Biochemist: This site on a DUF2442 domain-containing protein from a Deltaproteobacteria bacterium mixes acidic side chains with aromatic and aliphatic ones. How does a binder cover the greasy surface without leaving charges stranded?

The target is: MISIKTAKHLGDYRIRLKFSNNLVGVADLEDTITNDRRSVFRELSDSVKFRDFRTDGYTICWGNGLDLAPEYLFFLAFRNDPTWQHQFFDWGYLKLEATEAAA

The starting 82-residue minibinder is: MEEEKRELEYLLEKFVIAVENDDEEAVKEAARRIQELLDRGEVDSEDLAEVVREFLKEIKDEELRRRVYRRLKRYFPVLPLQ

Computed backbone of the complex, before any changes:
Amino acid sequence: MISIKTAKHLGDYRIRLKFSNNLVGVADLEDTITNDRRSVFRELSDSVKFRDFRTDGYTICWGNGLDLAPEYLFFLAFRNDPTWQHQFFDWGYLKLEATEAAA
Amino acid sequence: MEEEKRELEYLLEKFVIAVENDDEEAVKEAARRIQELLDRGEVDSEDLAEVVREFLKEIKDEELRRRVYRRLKRYFPVLPLQ
């Protein structure tokens, strides 16, 4: 089970993450935060609130109740890495990209 | 609405049984059926999040609840469950 070891805000919607498999990558959450109309996402367009995340030993959580899957954060960080495409397909995340593009 | 909620609860029960049995193919199938309810508009995302949060609270075994939560996040990665 993949999880988040450390997380550091790099500015804008970018977070550097170290995963339980010891890989390090950068997840850009701009589309995730700005394309979702639910209040828990809209509130995080405020950079002060976005920066104020924490790790709970499994994933990243914000004070307003938003939590994001570690597998999704890994997908965002490594989406262009050919080594991981079969895993992203198996999790169904390549379908998520198609759905977002169609919307 | 009552029928869609009842179907969702049934699928969540199947999801839990599959997680408890470590049957990932059954987990994926239950998740796929839940996603179909979303895709057809029979349940919206806010309704799903609310039902799932209540469902998780009813799981008394903390370890099972954590395992179910993590699998739900895997297949519904942006669904706010906190």

Structural biologist: None of these binders has been made or assayed; all structures and outcomes are computed. The starting design meets the site mainly through its fourth helix and the tail that follows.

Biochemist: Does Arg70Phe weaken or strengthen the association?

Structural biologist: It is predicted to weaken it greatly. In the binder's fourth helix, Arg70 rests against target Met1 and Tyr58. A phenyl ring might seem suited to those neighbours, but the mutant has no reliable placement. Arginine's flexibility or charge may matter.

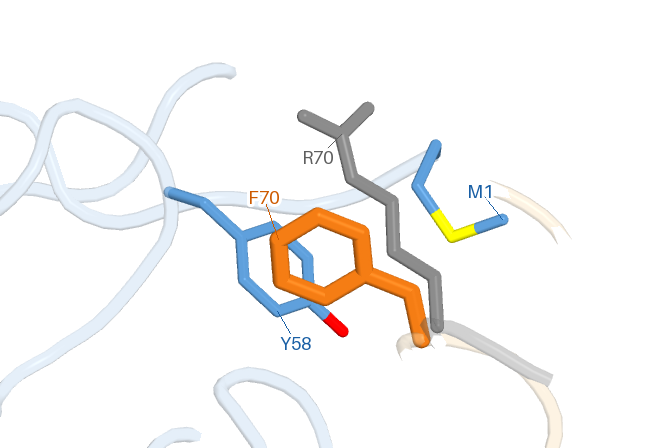
Arg70Phe overlaid on the incumbent's pose, with the old side chain gray, the new one orange, and target Met1 and Tyr58 blue. The close-ups each come from a single predicted structure, whose polar contacts are dashed; a bond that most other predictions lack is treated as absent in the text.

Biochemist: Is Ser45Leu harmful or helpful to the complex?

Structural biologist: Very harmful, by prediction. Ser45, in the binder's third helix, hydrogen-bonds to target Arg38. Leucine has no hydroxyl and only grazes that arginine. The binder's tail also loses contacts with target Leu68 and Ala69, suggesting that the disturbance spreads.

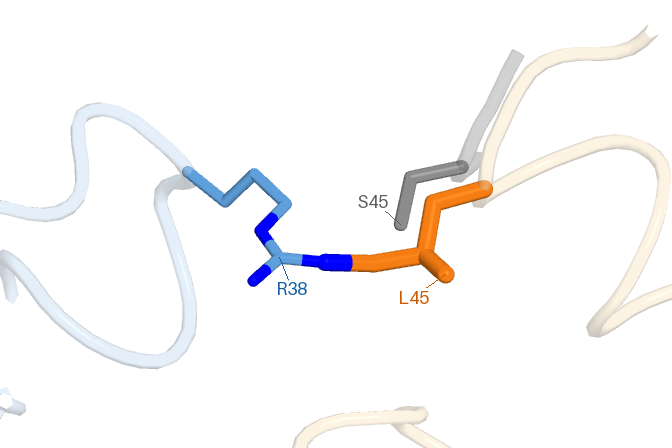
Ser45Leu beside target Arg38.

Biochemist: What would you expect from Tyr69His/Pro77Val/Val78Ala?

Structural biologist: Expect much weaker binding, with no dependable pose. In the fourth helix, binder Tyr69 touches target Tyr58 and hydrogen-bonds to target Asp67. In the tail, Pro77 and Val78 together cover target Phe41, Leu68, Tyr72 and Tyr93. Poorer nonpolar coverage is plausible, but no single edit can be blamed.

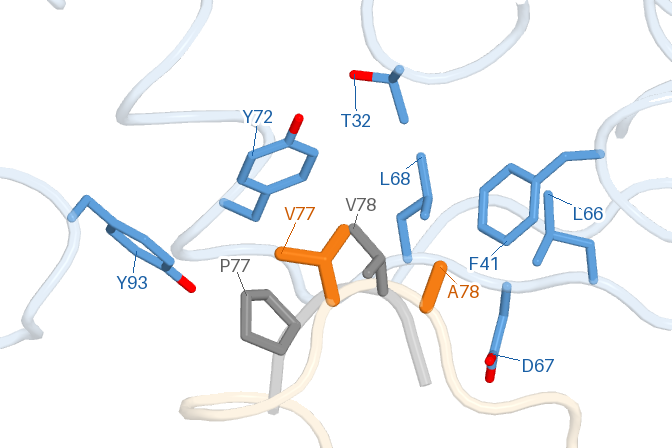
Val78Ala and Pro77Val among target Phe41, Leu68, Tyr72 and Tyr93.

Biochemist: Any binding penalty from Leu81Tyr?

Structural biologist: Yes, a predicted penalty. The backbone of Leu81, in the binder's tail, hydrogen-bonds to target Asp67. Tyrosine makes no lasting contact, and binder Gln82 also leaves that aspartate. Perhaps the larger ring changes how the tail lies.

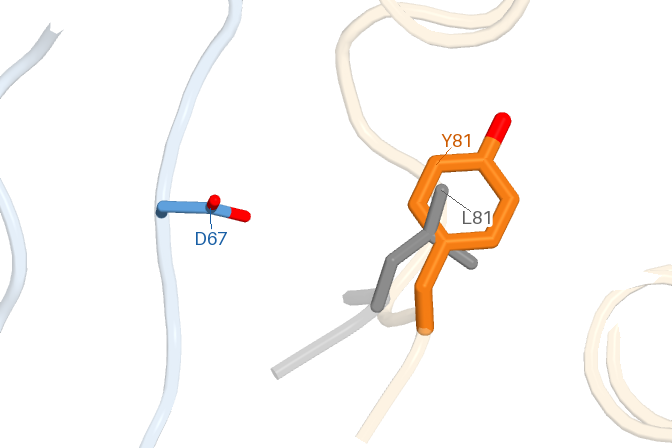
Leu81Tyr near target Asp67.

Biochemist: Does Glu46Gln/Lys73Gly/Arg74Leu weaken or strengthen binding?

Structural biologist: It weakens it sharply in the model, leaving the placement uncertain. Binder Glu46 only brushes target Arg38, but Lys73 and Arg74, in the fourth helix, form salt bridges to target Asp67 and Glu71 respectively. Both positive charges disappear, and glycine may also loosen the helix.

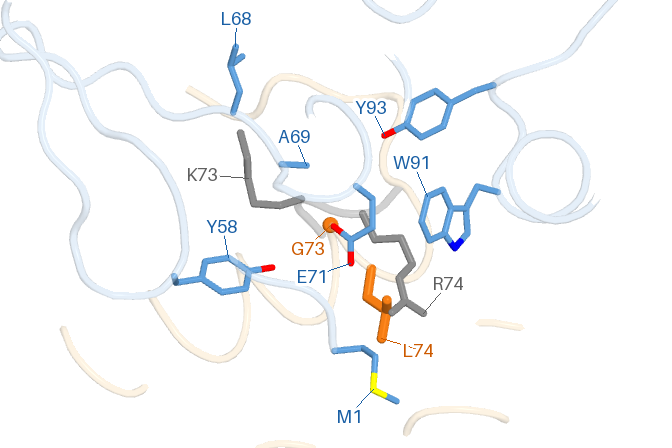
Arg74Leu and Lys73Gly with target Leu68, Ala69, Glu71, Trp91 and Tyr93.

Biochemist: Is Ser45Thr/Glu46Asp/Arg71Gln harmful or helpful?

Structural biologist: The prediction is very harmful. Threonine keeps the hydrogen bond to target Arg38, the shorter Asp46 loses a faint contact there, and binder position 71 still skims target Met1. Farther away, binder Leu81 and Gln82 release target Asp67. These modest changes don't readily explain so large a drop.

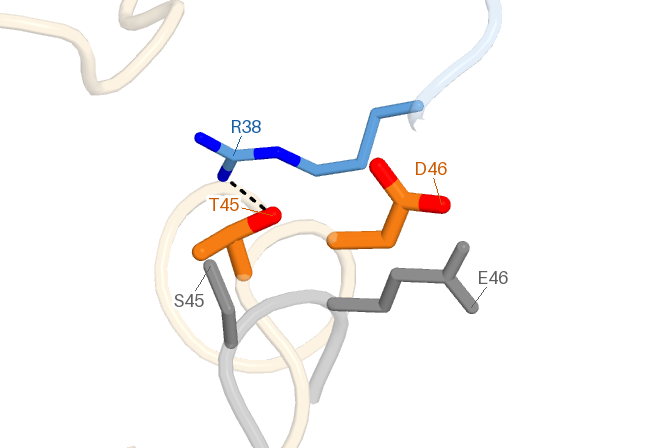
Ser45Thr and Glu46Asp beside target Arg38.

Biochemist: What should happen with Lys28Asp/Lys73Asn/Leu81Phe?

Structural biologist: Expect far weaker binding; no convincing arrangement emerges. Lys28, in the binder's second helix, pairs with target Asp90, so aspartate could turn attraction into repulsion. Neutral Asn73 cannot keep the salt bridge to target Asp67, and the tail edit's share is unknown.

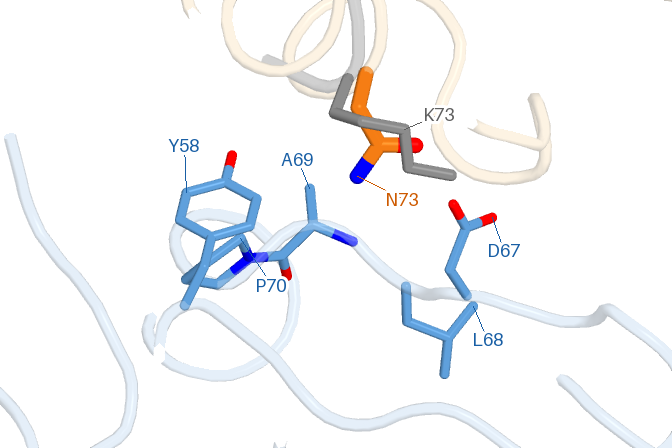
Lys73Asn overlaid on the incumbent's pose, near target Asp67, Leu68 and Ala69.

Biochemist: Any penalty from Tyr75Leu/Leu79Asn/Leu81Arg?

Structural biologist: Yes, a large computed one, with no trustworthy pose. Binder Tyr75 only lightly meets target Asp90 and Trp91, as binder Leu79 does target Arg38 and Asp67, while Leu81 bonds through its backbone. These side chains might help shape the helix end and tail, but the contacts leave the cause open.

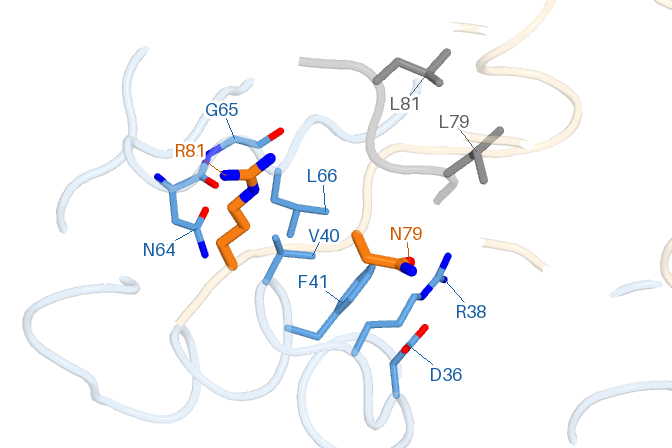
Leu79Asn and Leu81Arg overlaid on the incumbent's pose, near target Arg38, Val40, Phe41 and Gly65.

Biochemist: Does Gln82Tyr weaken or strengthen the association?

Structural biologist: It weakens the modelled association. The binder's terminal glutamine lies against target Gly65 and Asp67; tyrosine keeps only the glycine contact. Binder Val78 gains a backbone hydrogen bond to target Arg38, but binder Leu81 loses its own to target Asp67, and binder Tyr69 leaves target Tyr58.

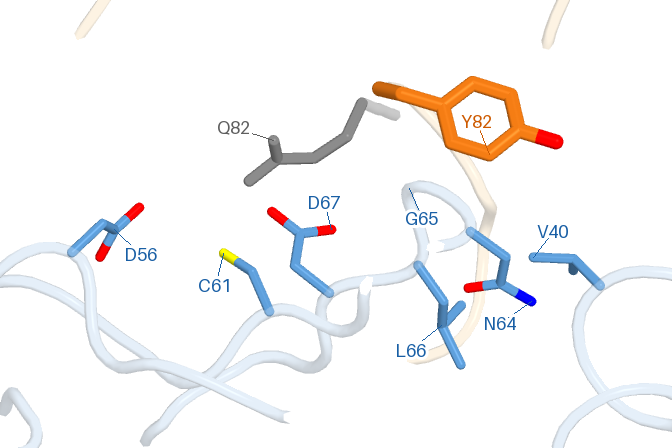
Gln82Tyr with target Asn64, Gly65, Leu66 and Asp67.

Biochemist: Would Lys73Ile/Arg74Gln/Leu81Ile harm or help?

Structural biologist: It is predicted to do great harm, and the binder finds no settled position. The charges facing target Asp67 and Glu71 are again removed, this time without introducing glycine. That fits a need for charge pairing, although the tail changes too.

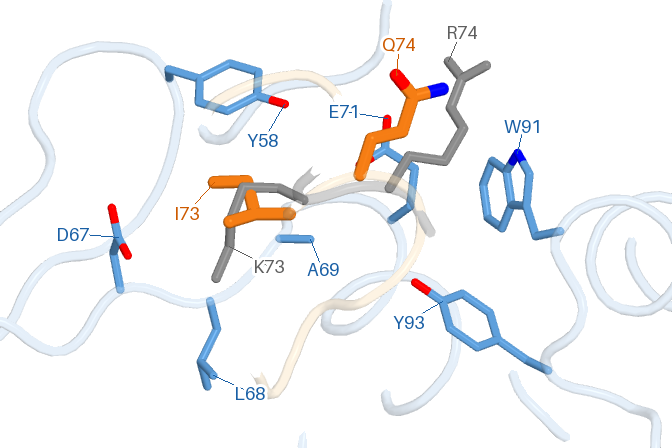
Arg74Gln and Lys73Ile with target Asp67, Glu71, Trp91 and Tyr93.

Biochemist: What would you expect from Tyr69Ile/Arg70Phe/Lys73Leu?

Structural biologist: Expect much weaker binding, with no credible docking. Binder Tyr69 and Lys73 both offer polar groups to target Asp67, and hydrocarbons cannot replace those. Yet Arg70Phe is damaging alone, so the other edits' cost remains unclear.

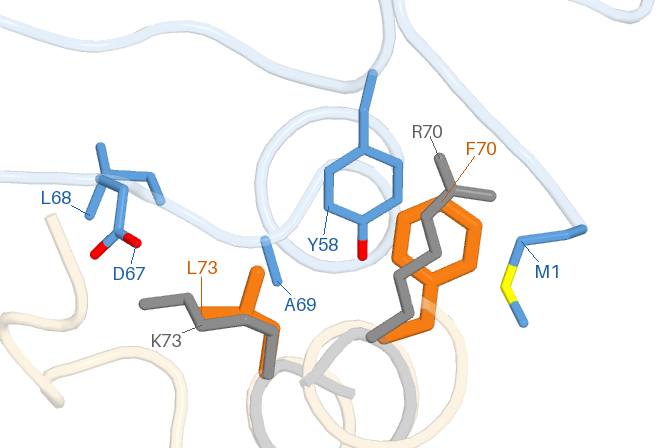
Lys73Leu and Arg70Phe overlaid on the incumbent's pose, near target Met1, Tyr58 and Asp67.

Biochemist: Any binding penalty from Asp39Glu?

Structural biologist: None; it's a large predicted bonus, and this mutant replaces the starting design as the incumbent. The edit lengthens an acidic side chain in the second helix, but neither version holds a target contact. Binder Pro80 gains packing against target Arg38, while binder Tyr69 leaves target Tyr58 and the last two tail residues release target Asp67. The contacts don't explain the gain.

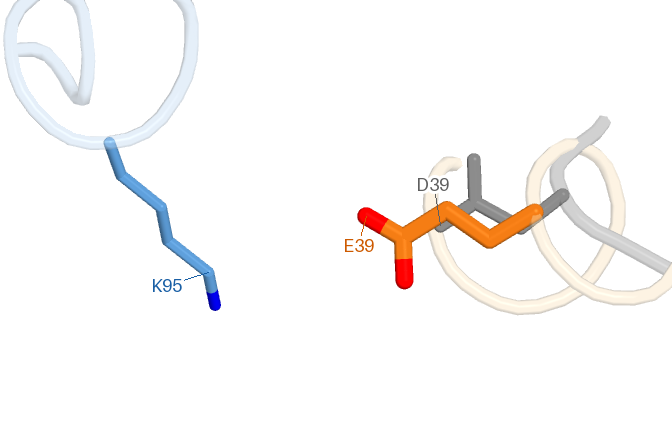
Asp39Glu with target Lys95.

Biochemist: With Glu39 carried forward, does Lys57Pro/Arg74Lys/Val78Leu weaken or strengthen binding?

Structural biologist: It weakens predicted binding. Lys74 still lies against target Glu71 and Trp91 but lacks arginine's salt bridge, and Leu78 loses valine's contact with target Leu68. Binder Pro80 also leaves target Val40. Binder position 57 stays off the interface, though proline could distort the third helix.

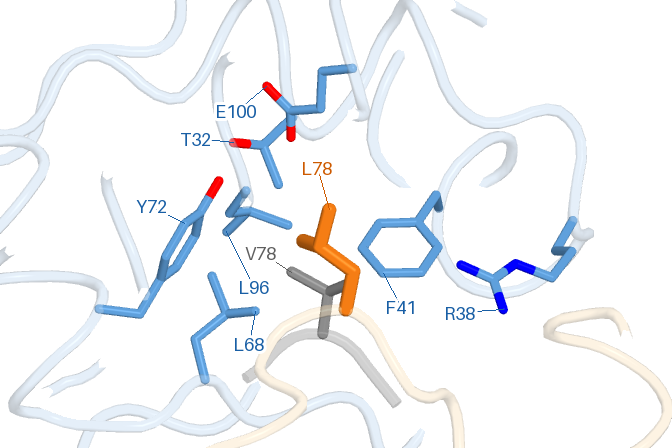
Val78Leu among target Arg38, Phe41, Leu68 and Tyr72.

Biochemist: Is Arg74Lys alone harmful or helpful?

Structural biologist: Very harmful in the model. Packing against target Glu71 and Trp91 survives, as does the backbone hydrogen bond to target Tyr93. The salt bridge goes, however, and binder Pro80 leaves target Arg38. In this setting, arginine's longer reach may suit the glutamate better.

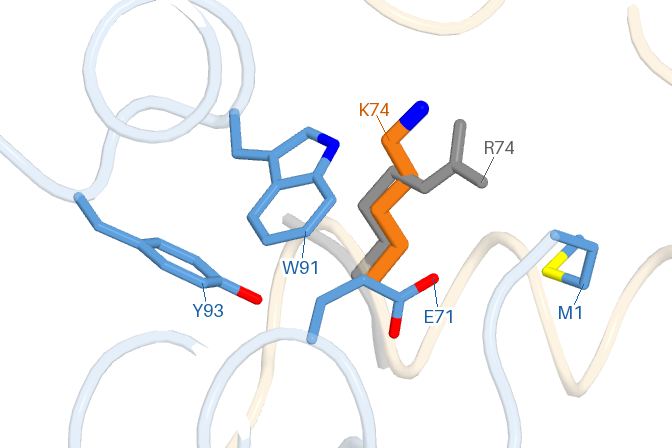
Arg74Lys with target Met1, Glu71, Trp91 and Tyr93.

Biochemist: What would Lys28Arg/Leu38Tyr/Pro77Ala do?

Structural biologist: Expect far weaker binding. Binder position 28 trades its salt bridge with target Asp90 for a hydrogen bond to that residue's backbone. The new Tyr38 reaches target Ala103, and Ala77 keeps proline's contacts, while binder Pro80 leaves target Arg38. The lost charge pair may contribute, but it isn't isolated.

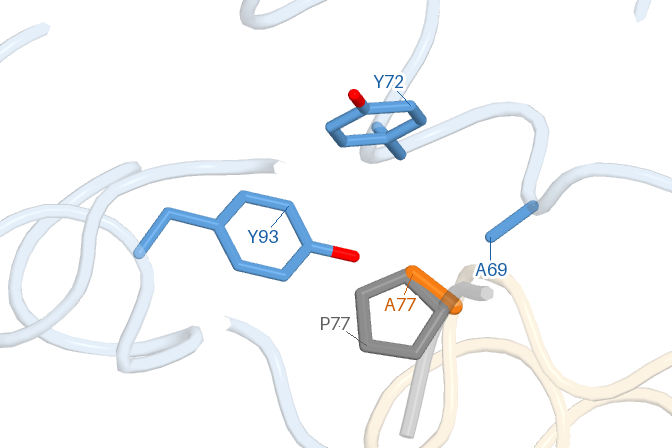
Pro77Ala beside target Ala69, Tyr72 and Tyr93.

Biochemist: Any penalty from Val78Leu by itself?

Structural biologist: Yes, a computed penalty. Leucine still meets target Phe41 and Tyr72, but loses the packing against target Leu68 and the backbone hydrogen bond to target Arg38. Valine and leucine are both greasy, so shape is the likelier issue.

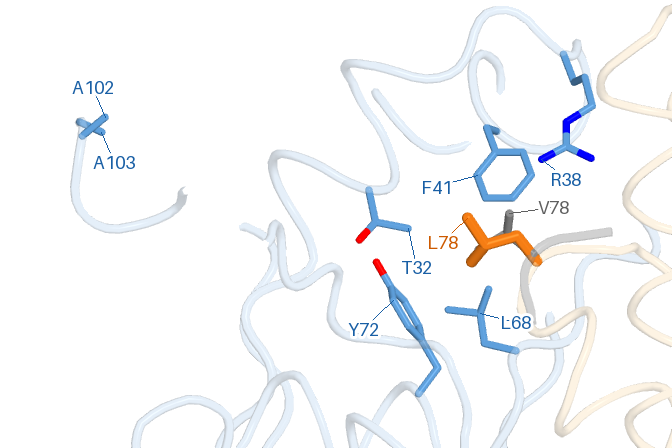
Val78Leu with target Arg38, Phe41, Leu68 and Tyr72.

Biochemist: Does Leu38Phe weaken or strengthen the association?

Structural biologist: Neither, as predicted, so the incumbent stays. This second-helix position has no persistent target contact with either side chain. Elsewhere, binder Pro80 exchanges target Arg38 for Leu66, and binder Tyr69 and Leu81 regain earlier contacts, without evident net benefit.

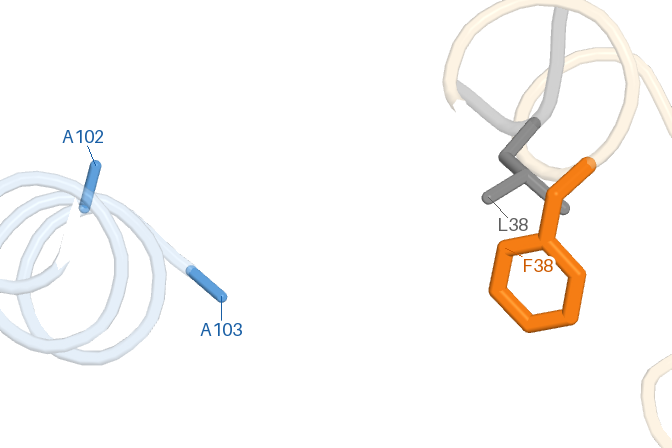
Leu38Phe with target Ala102 and Ala103.

Biochemist: Is Tyr75Thr/Pro77Asn/Val78Leu harmful or helpful?

Structural biologist: Very harmful, by prediction, with no well-defined complex. In the incumbent, Tyr75 leans on target Trp91, and Pro77 on target Tyr72 and Tyr93. Small polar replacements probably cover those rings poorly, though Val78Leu carries its own cost when made alone.

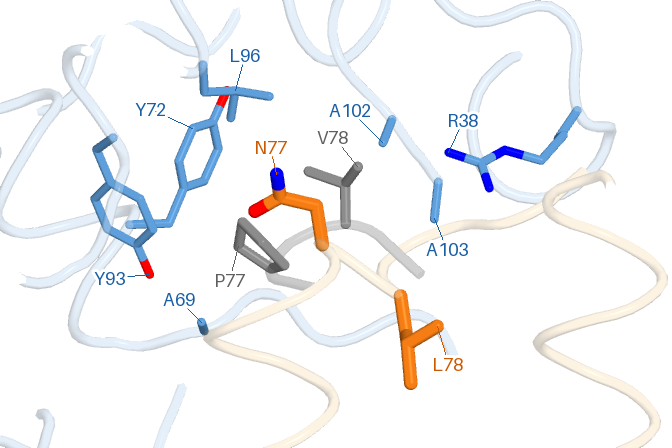
Pro77Asn and Val78Leu overlaid on the incumbent's pose, near target Arg38, Ala69, Tyr72 and Tyr93.

Biochemist: What would you expect from Arg74Lys/Val78Leu/Pro80Val?

Structural biologist: Expect stronger binding, probably; this becomes the incumbent. In the tail, Val80 keeps proline's contacts with target Arg38 and Val40 and adds target Phe41. Leu78 retains the backbone hydrogen bond to target Arg38, and binder Tyr69 and Arg71 gain packing against target Asp67 and Met1 respectively. The salt bridge to target Glu71 goes, as do contacts with target Leu68 and Ala69.

Since Arg74Lys and Val78Leu each hurt alone, replacing the rigid proline may let the tail accommodate them. But Pro80Val never appears alone, so the credit belongs to the combination.

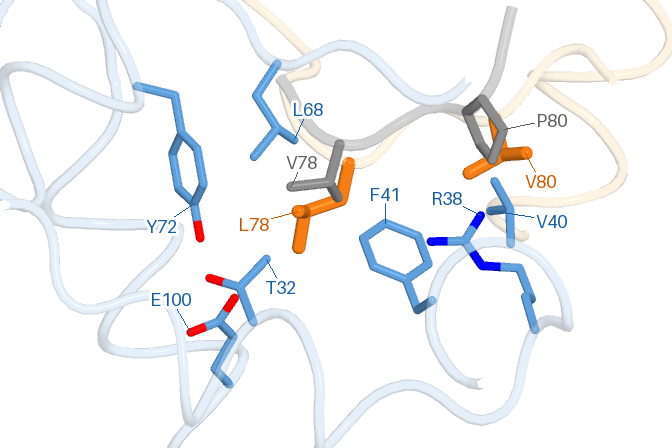
Val78Leu and Pro80Val among target Arg38, Val40, Phe41, Leu68 and Tyr72.

Biochemist: Which design comes out best overall?

Structural biologist: The one carrying Asp39Glu/Arg74Lys/Val78Leu/Pro80Val. It is predicted to be far better than the start, and its interface is modelled with confidence.

Its sequence is: MEEEKRELEYLLEKFVIAVENDDEEAVKEAARRIQELLERGEVDSEDLAEVVREFLKEIKDEELRRRVYRRLKKYFPLLVLQ

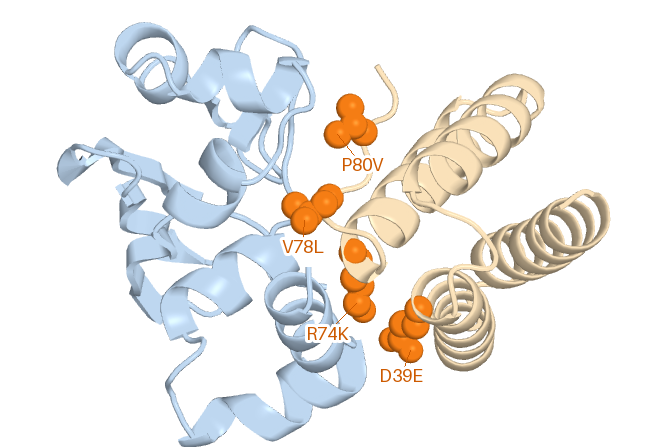
The whole final complex, with the target pale blue, the binder pale orange, and side chains that differ from the start as orange spheres.

Biochemist: So what does this target want from a binder?

Structural biologist: The predictions favor polar partners for its aspartates: binder Lys73 and Tyr69 at target Asp67, and binder Lys28 at target Asp90. That advice rests on contacts and combined edits. Single edits support keeping binder Arg70 beside target Tyr58, serine over leucine at binder position 45, and glutamate at 39, whose benefit is unexplained.

They also favor a fitted nonpolar tail, with binder Pro77 against target Tyr72 and Tyr93, and aliphatic side chains at binder positions 78 and 80 over target Val40, Phe41 and Tyr72. Binder position 74 suits a long, positive side chain against target Glu71 and Trp91. These choices appear coupled: Arg74 and Val78 are preferred alongside Pro80, while Lys74 and Leu78 come out ahead only in the mutant with Val80.

The predictions argue against stripping positive charge from the fourth helix's contact face, putting phenylalanine at binder position 70, or placing tyrosine at 81 or 82. Even conservative swaps need judging together with their neighbours.